# Shaping an antibody against a Lachnospiraceae acyl carrier protein

A lone tyrosine sits among the acidic and aliphatic side chains of a mostly helical site on the target, an acyl carrier protein from Lachnospiraceae. The binder is an antibody Fv. Every structure and outcome here is computed, with nothing measured experimentally.

Target: MKDVKGTIIRIIAEYLDKDESELSGASTFKEIGLDSLDIMELVMQMQEELDCEVQLSQNITTIDSLVELIENQSADQATA

Starting design: VH: EVQLVESGGGLVKPGGSLKLSCAASGFDFSERWMSWVRQSPEKRLEWVATIESDGGSTYYPDSVKGRFTISRDNAKNTLYLQMSSLRSDDTAIYYCTRTNRFTGRPAYWGQGTILTVSS VL: DIVVTQSPKFMSTSAGDRVSITCKARQDIGLYLNWYQQKPGQSPKLLIYRADRRNTGVPDRFTGSGSGTDFTLTISSVQSEDVADYFCQQAGSYPFTFGAGTKLELK

This is the structural model for those sequences.
């Protein structure tokens, strides 16, 4: 069973060279130094690891909002 | 805090072999890519090996390919570099690094261990 | 292998001055250029990744810029603790390669 939230947090932490415990879901991408190109690359990796497709909408600004988006979209795509 | 501690360096004659170790702590070792980077006496930095988090894939430059083997024991949080057919130009400080697979950067470096290859 | 050429090899400057170090890749490497600082007796420390992103804890006076083949590390107001060797590293393709280094000293 894939842990979607755990996977997203781990990928972001690895990209930032941080431990997972150093990240807060409420942190904005700007505060932690991620721009839109960083987010696009991270989402591509998340799609690969989670075996899902993700359509980014505007106004994804925090780690929690990205986690929620991916959880909702992967649940809509899931056949299991 | 991330700590990387190398050991196993020493003096070796040309043609000899040596195995370096790196003890990792302060992070989930099994989830991170690791690398070895060396620095010559002239201070030239050279990447020498990378291993993926599960040990499934390894990467080497041509200068060491076939002579060096990177490996890891995730149960012991330990990274290794097995070196053979050593030459004088392998003389260097060898750094254990935690490498970011996305940007190719070693953001965390150990203190290094010294290998001297000399007659 | 992608050769990266770093200049100058040596720089002597005064505290408070603005200095720039350049790194030129022989091939287009996009944004995949990293910068490191190495103080005497220490291992290298990551300053800048992906051309212009400061690593955590790196002071604002360190700025990376450039893309493609030409990259610059700028220190806007040199401090005494900035005396070090500086290295660039391309990560556009394996094998990852480093510049020969720049030694920064204060007068």
């Amino acid at each position: 069973m894939k842990d979607v939230k755990g996977t997203i947090i781990r990928i972001i932490a690895e990209y930032l060279d941080k431990d997972e415990s150093e990240l807060s879901g409420a942190s904005t991408f700007k505060e932690i130094g991620l721009d839109s190109l960083d987010i696009m690359e991270l989402v591509m990796q998340m799609q690969e690891e989670l075996d899902c497709e993700v359509q980014l909408s505007q106004n994804i600004t925090t780690i929690d909002s990205l986690v929620e988006l991916i959880e909702n979209q992967s649940a809509d795509q899931a056949t299991a | 805090e991330v700590q990387l501690v190398e050991s196993g360096g020493g003096l070796v004659k040309p043609g000899g072999s040596l195995k370096l170790s790196c003890a990792a702590s302060g992070f989930d070792f099994s989830e991170r890519w690791m690398s070895w980077v060396r620095q010559s006496p002239e201070k030239r930095l050279e990447w020498v090996a990378t291993i993926e988090s599960d040990g499934g894939s390894t990467y080497y430059p041509d200068s060491v390919k076939g002579r060096f083997t990177i490996s890891r024991d995730n149960a012991k949080n330990t990274l290794y570099l097995q070196m053979s057919s050593l030459r004088s130009d392998d003389t260097a400080i060898y750094y254990c690094t935690r490498t970011n697979r996305f940007t190719g950067r070693p953001a965390y470096w150990g203190q290094g261990t010294i290998l001297t290859v000399s007659s | 292998d992608i050769v990266v050429t770093q200049s100058p090899k040596f720089m002597s400057t005064s505290a408070g001055d603005r200095v720039s170090i350049t790194c030129k890749a022989r091939q287009d490497i996009g944004l995949y250029l990293n910068w490191y600082q190495q103080k005497p007796g220490q291992s290298p420390k990551l300053l800048i990744y992906r051309a212009d992103r400061r690593n955590t804890g790196v002071p604002d006076r360190f700025t990376g810029s450039g893309s493609g083949t030409d990259f610059t590390l700028t220190i806007s107001s040199v401090q005494s603790e900035d005396v070090a060797d500086y290295f660039c590293q391309q990560a556009g393709s394996y094998p990852f390669t480093f510049g020969a280094g720049t030694k920064l000293e204060l007068k």

Residues are numbered sequentially along each chain. The baseline is the best design so far, initially the starting Fv, which the model cannot place confidently on the target.

## Heavy F102->S and light Y32->L

What happens when two aromatic loop residues become serine and leucine?

Result: The variant scores below the baseline and is dropped. Neither design has a reliable placement, so contacts cannot say why.

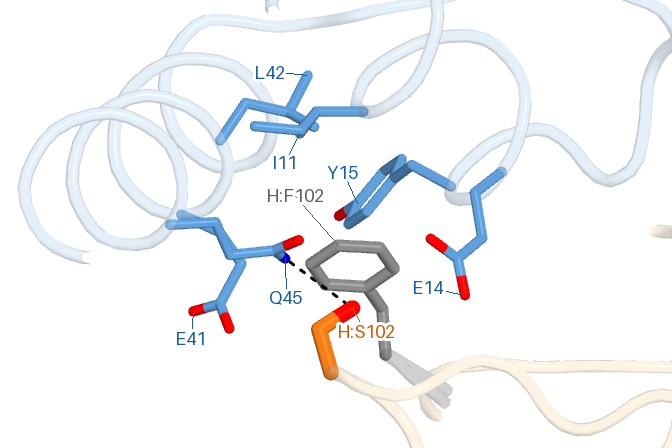
Heavy F102->S is shown with the old side chain gray, the new one orange, and target residues including Y15 and L42 blue. These views use one predicted model apiece and draw its polar contacts as dashes; the text counts only contacts that most of the models share.

## Heavy F102->A and light R53->Y

What if one loop loses a ring while another gains one?

Result: The pair is predicted to be deleterious and is discarded. The binding mode stays uncertain, and neither change can be singled out.

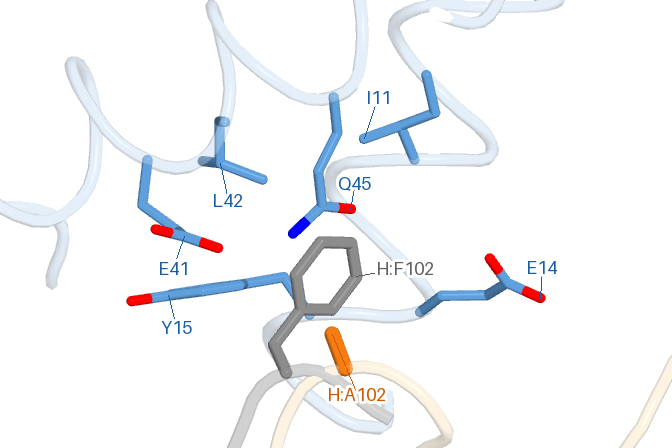
Heavy F102->A appears with target I11, Y15 and L42.

## Heavy R101->H

How does histidine compare with arginine in CDR-H3?

Result: It is inferior by the score, so arginine stays. Histidine is shorter and mostly uncharged, but no dependable structure links that to the outcome.

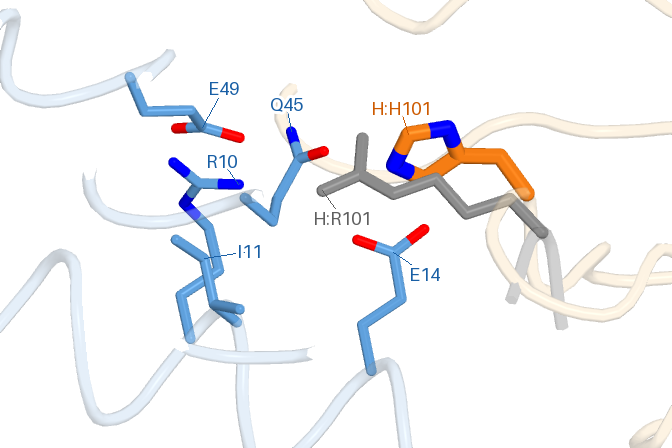
Heavy R101->H appears with target E14, Q45 and E49.

## Heavy R98->W

What does tryptophan do at the base of CDR-H3?

Result: The change is predicted to be harmful and is left behind. A bulky ring replaces a positive charge, with no trustworthy contacts to interpret.

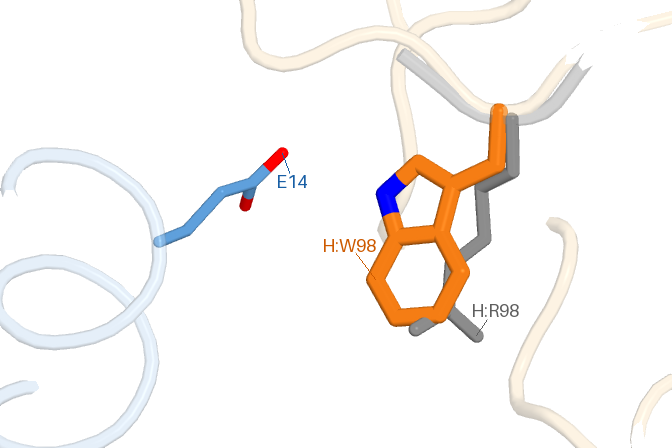
Heavy R98->W appears with target E14, the old binder overlaid on the new pose.

## Heavy A107->S and light F96->W

What comes of adding a hydroxyl to CDR-H3 and enlarging a CDR-L3 ring?

Result: The variant scores above the baseline, and both changes carry forward. The Fv now takes a defined position, where heavy S107 hydrogen-bonds to target D17, as alanine's side chain cannot. Light W96 makes no lasting target contact. The new bond may help, but the two changes are not tested separately.

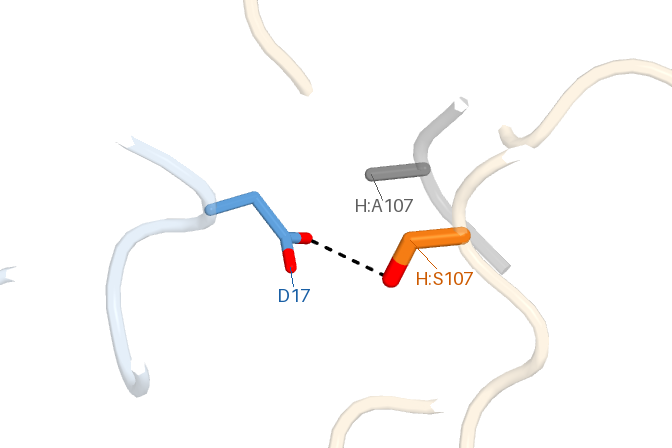
Heavy A107->S appears with target D17.

## Heavy F102->R

How does a positive charge fare in place of this phenylalanine?

Result: The variant is far less likely to bind, by the model, and is rejected. Heavy F102 rests against target I11, E14, Y15 and Q45, whereas the arginine variant cannot be placed reliably. Despite the acids nearby, this patch probably prefers a nonpolar ring.

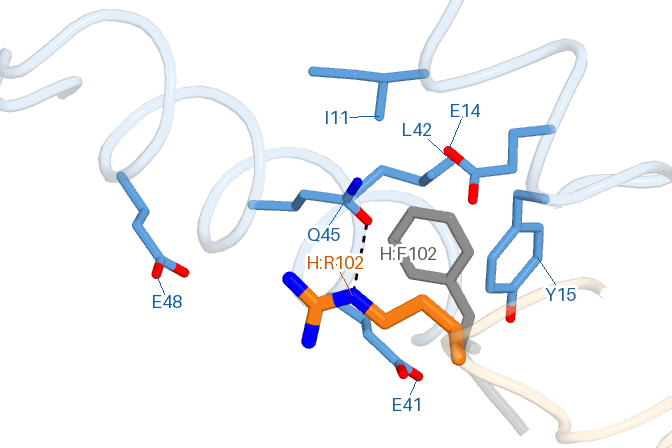
Heavy F102->R appears with target I11, E14, Y15 and Q45.

## Light R53->Y

What does this CDR-L2 tyrosine do on its own?

Result: It scores below the baseline and is not kept. Arginine's salt bridges to target D35 and D38 give way to a glancing contact with target G33, and heavy F102 loses touch with target I11. The aspartates appear to favor a positive partner.

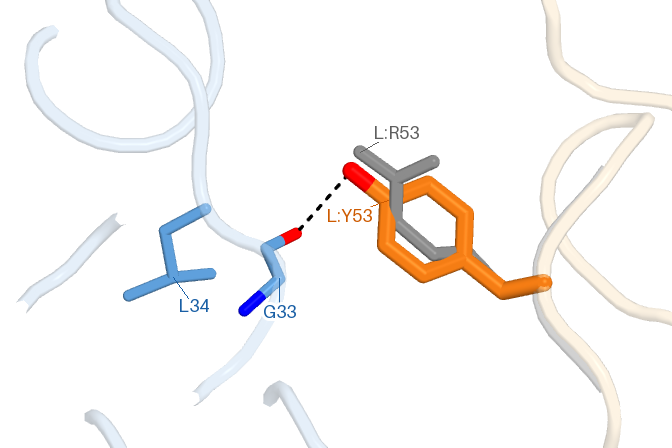
Light R53->Y appears with target G33 and L34, the old binder overlaid on the new pose.

## Heavy E31->R

Does reversing a CDR-H1 charge matter?

Result: The change is predicted to be neutral, and the baseline stands. Glutamate lies near target E20, while arginine leans on target R10, so one like-charge pairing replaces another, perhaps evening things out. Heavy R101 also gains a hydrogen bond to target Q45.

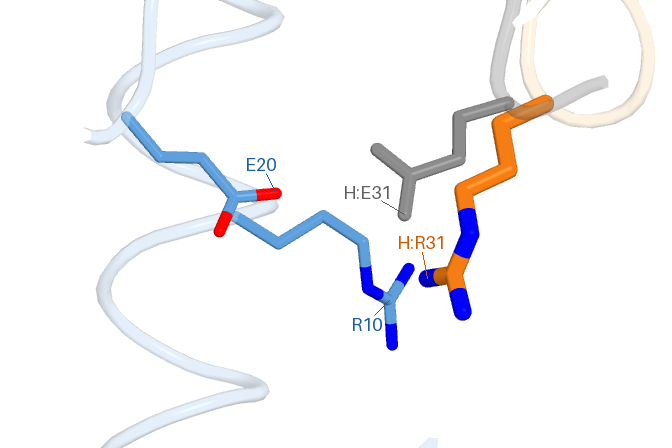
Heavy E31->R appears with target R10 and E20.

## Heavy R101->L and light R53->Q

What if two arginines become uncharged?

Result: The variant scores far below the baseline and is dropped. Heavy R101 ordinarily lies along target E14 and Q45 and forms salt bridges with E14 and E49, despite target R10 nearby. Light R53 pairs with target D35 and D38. Without these arginines the placement becomes uncertain, plausibly through lost charge pairing, though each one's share is unknown.

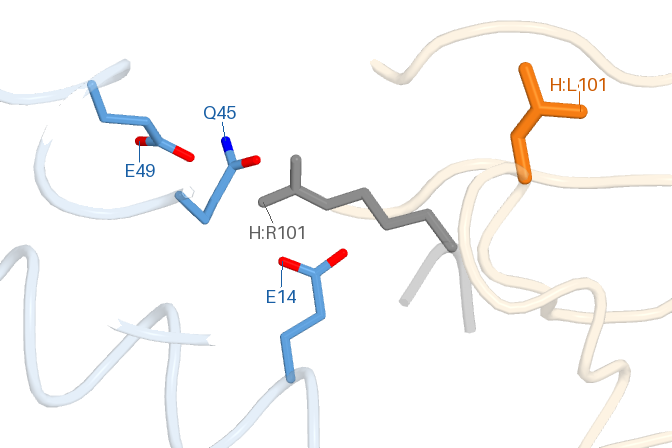
Heavy R101->L appears with target E14, Q45 and E49, the variant overlaid on the earlier pose.

## Light R53->K

How does lysine compare with arginine here?

Result: Lysine is superior by the score and joins the baseline. It keeps the salt bridge to target D38, packs against that residue and hydrogen-bonds to the target G33 backbone. The bridge to target D35 goes, as does heavy F102's contact with target I11. A compact positive group may fit this spot more comfortably.

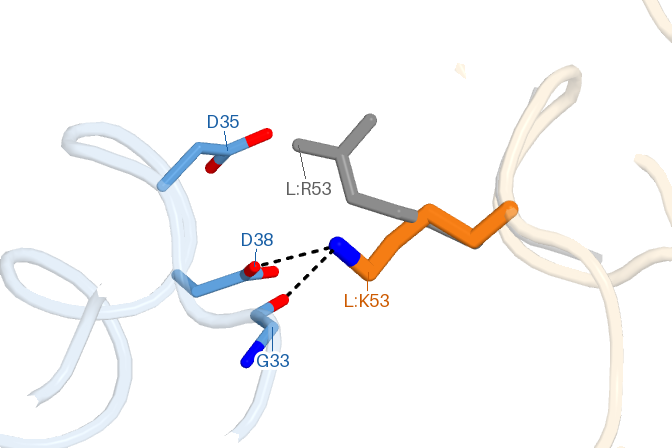
Light R53->K appears with target G33, D35 and D38.

## Heavy E31->R, with light K53 present

What does this reversal do on the updated baseline?

Result: It scores about level and is not adopted. Glutamate only grazes target R10 and E14. Arginine packs against target R10, where repulsion may offset the added contact, and heavy F102 regains target I11.

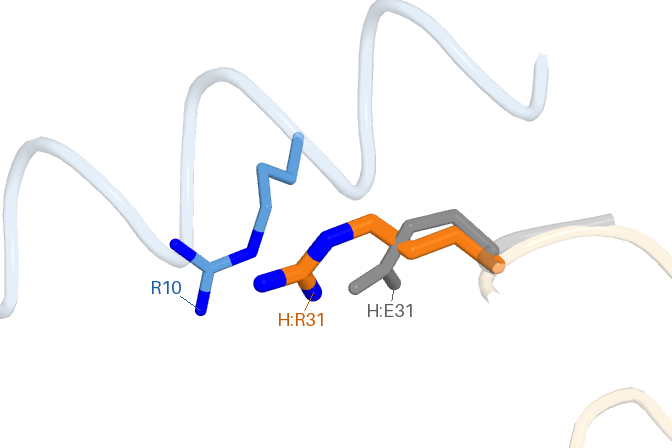
Heavy E31->R appears with target R10.

## Light R50->K

What about lysine at a neighboring CDR-L2 position?

Result: The change is predicted to be harmless but brings no gain, so arginine remains. Salt bridges shift from target D35 and D38 to D38 and E41, and a hydrogen bond to target Y15 forms. Meanwhile light K53 loses its bond to target G33 and its packing against D38, so gains and losses may cancel.

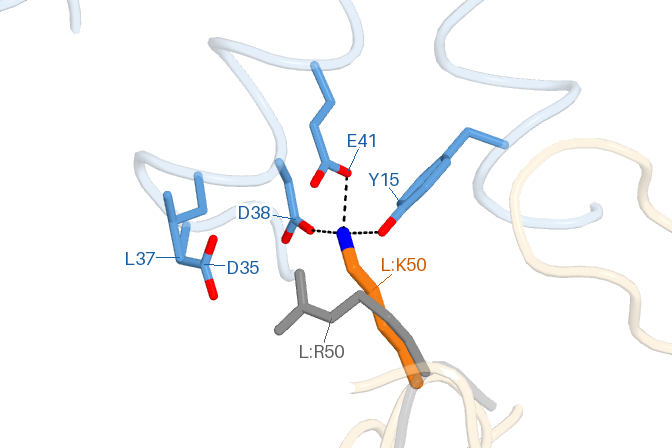
Light R50->K appears with target Y15, D35, D38 and E41.

## Heavy N100->Q and light R50->F

What follows from lengthening an amide and trading a charge for a ring?

Result: The pair is predicted to be strongly deleterious and is discarded. In the baseline, heavy N100 hydrogen-bonds to target D17 and the backbone of E14 and Y15, while light R50 pairs with target D35 and D38. The variant has no dependable placement. Glutamine may be too long, and phenylalanine cannot form salt bridges, so either could be responsible.

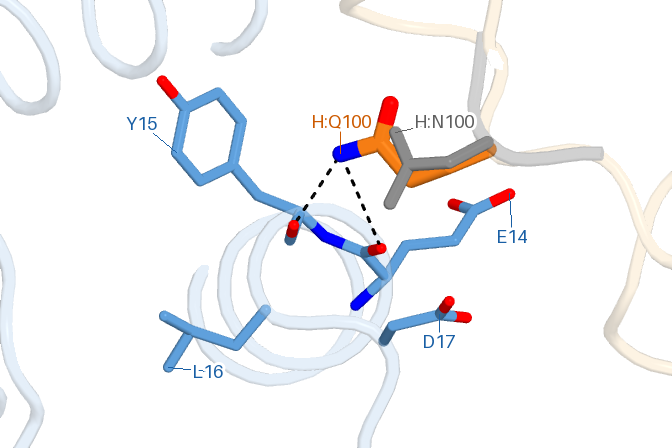
Heavy N100->Q appears with target E14, Y15 and D17.

## Light N55->S

Does a smaller polar side chain make a difference here?

Result: The variant is equivalent by the score and is not retained. Asparagine just brushes target D17 and serine makes no persistent contact, suggesting a peripheral position.

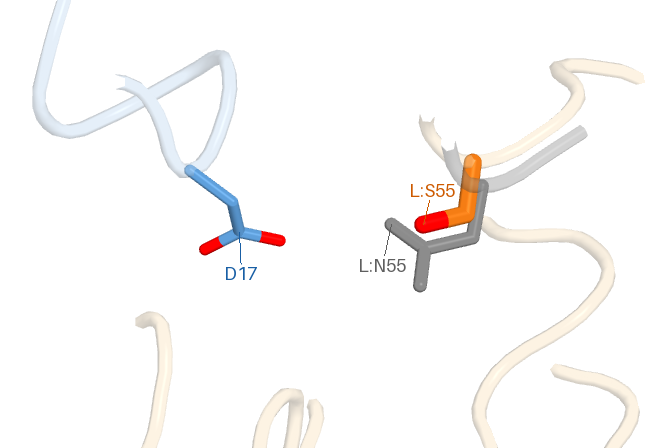
Light N55->S appears with target D17.

## Heavy F102->Q and light R50->H

How do glutamine and histidine fare at these positions?

Result: By the model, this variant is much less likely to bind, and the baseline holds. Heavy F102 nestles against target E14, Y15, L42 and Q45, and light R50 bridges to target D35 and D38. Replacing both leaves the placement unresolved, which could reflect lost packing, lost charge or both.

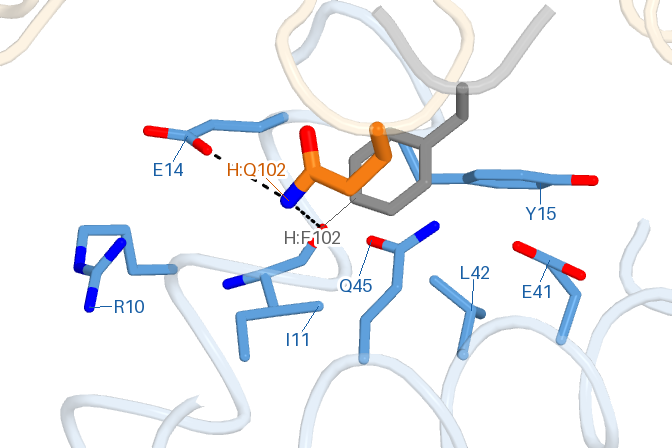
Heavy F102->Q appears with target E14, Y15, L42 and Q45.

## Heavy R32->L and heavy P106->F

What do leucine in CDR-H1 and phenylalanine in CDR-H3 do together?

Result: They are predicted to be beneficial, and both are kept. Leucine preserves arginine's packing against target E14 but gives up its hydrogen bond to the target K18 backbone. Heavy Y108 also loses a bond to the target D17 backbone. Neither residue at heavy position 106 steadily touches the target, so the contacts do not explain the gain.

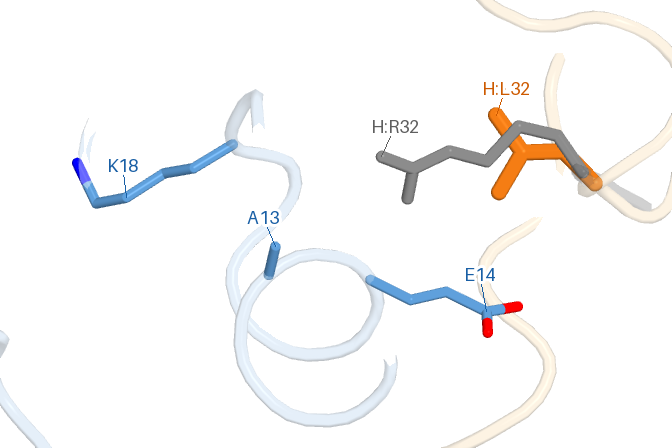
Heavy R32->L appears with target A13, E14 and K18.

## The resulting design

The best design overall combines heavy R32->L, P106->F and A107->S with light R53->K and F96->W. It scores far above the start, although its predicted interface is only moderately confident.

Final design: VH: EVQLVESGGGLVKPGGSLKLSCAASGFDFSELWMSWVRQSPEKRLEWVATIESDGGSTYYPDSVKGRFTISRDNAKNTLYLQMSSLRSDDTAIYYCTRTNRFTGRFSYWGQGTILTVSS VL: DIVVTQSPKFMSTSAGDRVSITCKARQDIGLYLNWYQQKPGQSPKLLIYRADKRNTGVPDRFTGSGSGTDFTLTISSVQSEDVADYFCQQAGSYPWTFGAGTKLELK

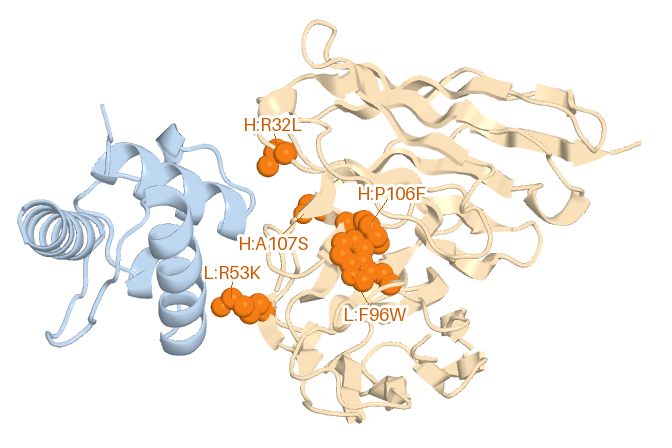
The final complex shows the target in pale blue and the binder in pale orange, with side chains that differ from the start as orange spheres.

## What does this target want from a binder?

The predictions favor a nonpolar ring surrounded by positive and hydrogen-bonding side chains. Heavy F102 supplies the ring, against target I11, E14, Y15, L42 and Q45. Heavy R101 pairs with target E14 and E49. Target D17 takes salt bridges from heavy R98 and R105 and hydrogen bonds from the short polar heavy N100 and S107, while light Y32 bonds to target E41. Target D35 and D38 favor positive residues at light positions 50 and 53, with arginine or lysine at the former and preferably lysine at the latter.

The predictions argue against stripping the charges that face these acids, or making heavy F102 small, polar or charged, though much of that evidence comes from paired changes. Heavy position 31 and light position 55 appear indifferent to the changes tried.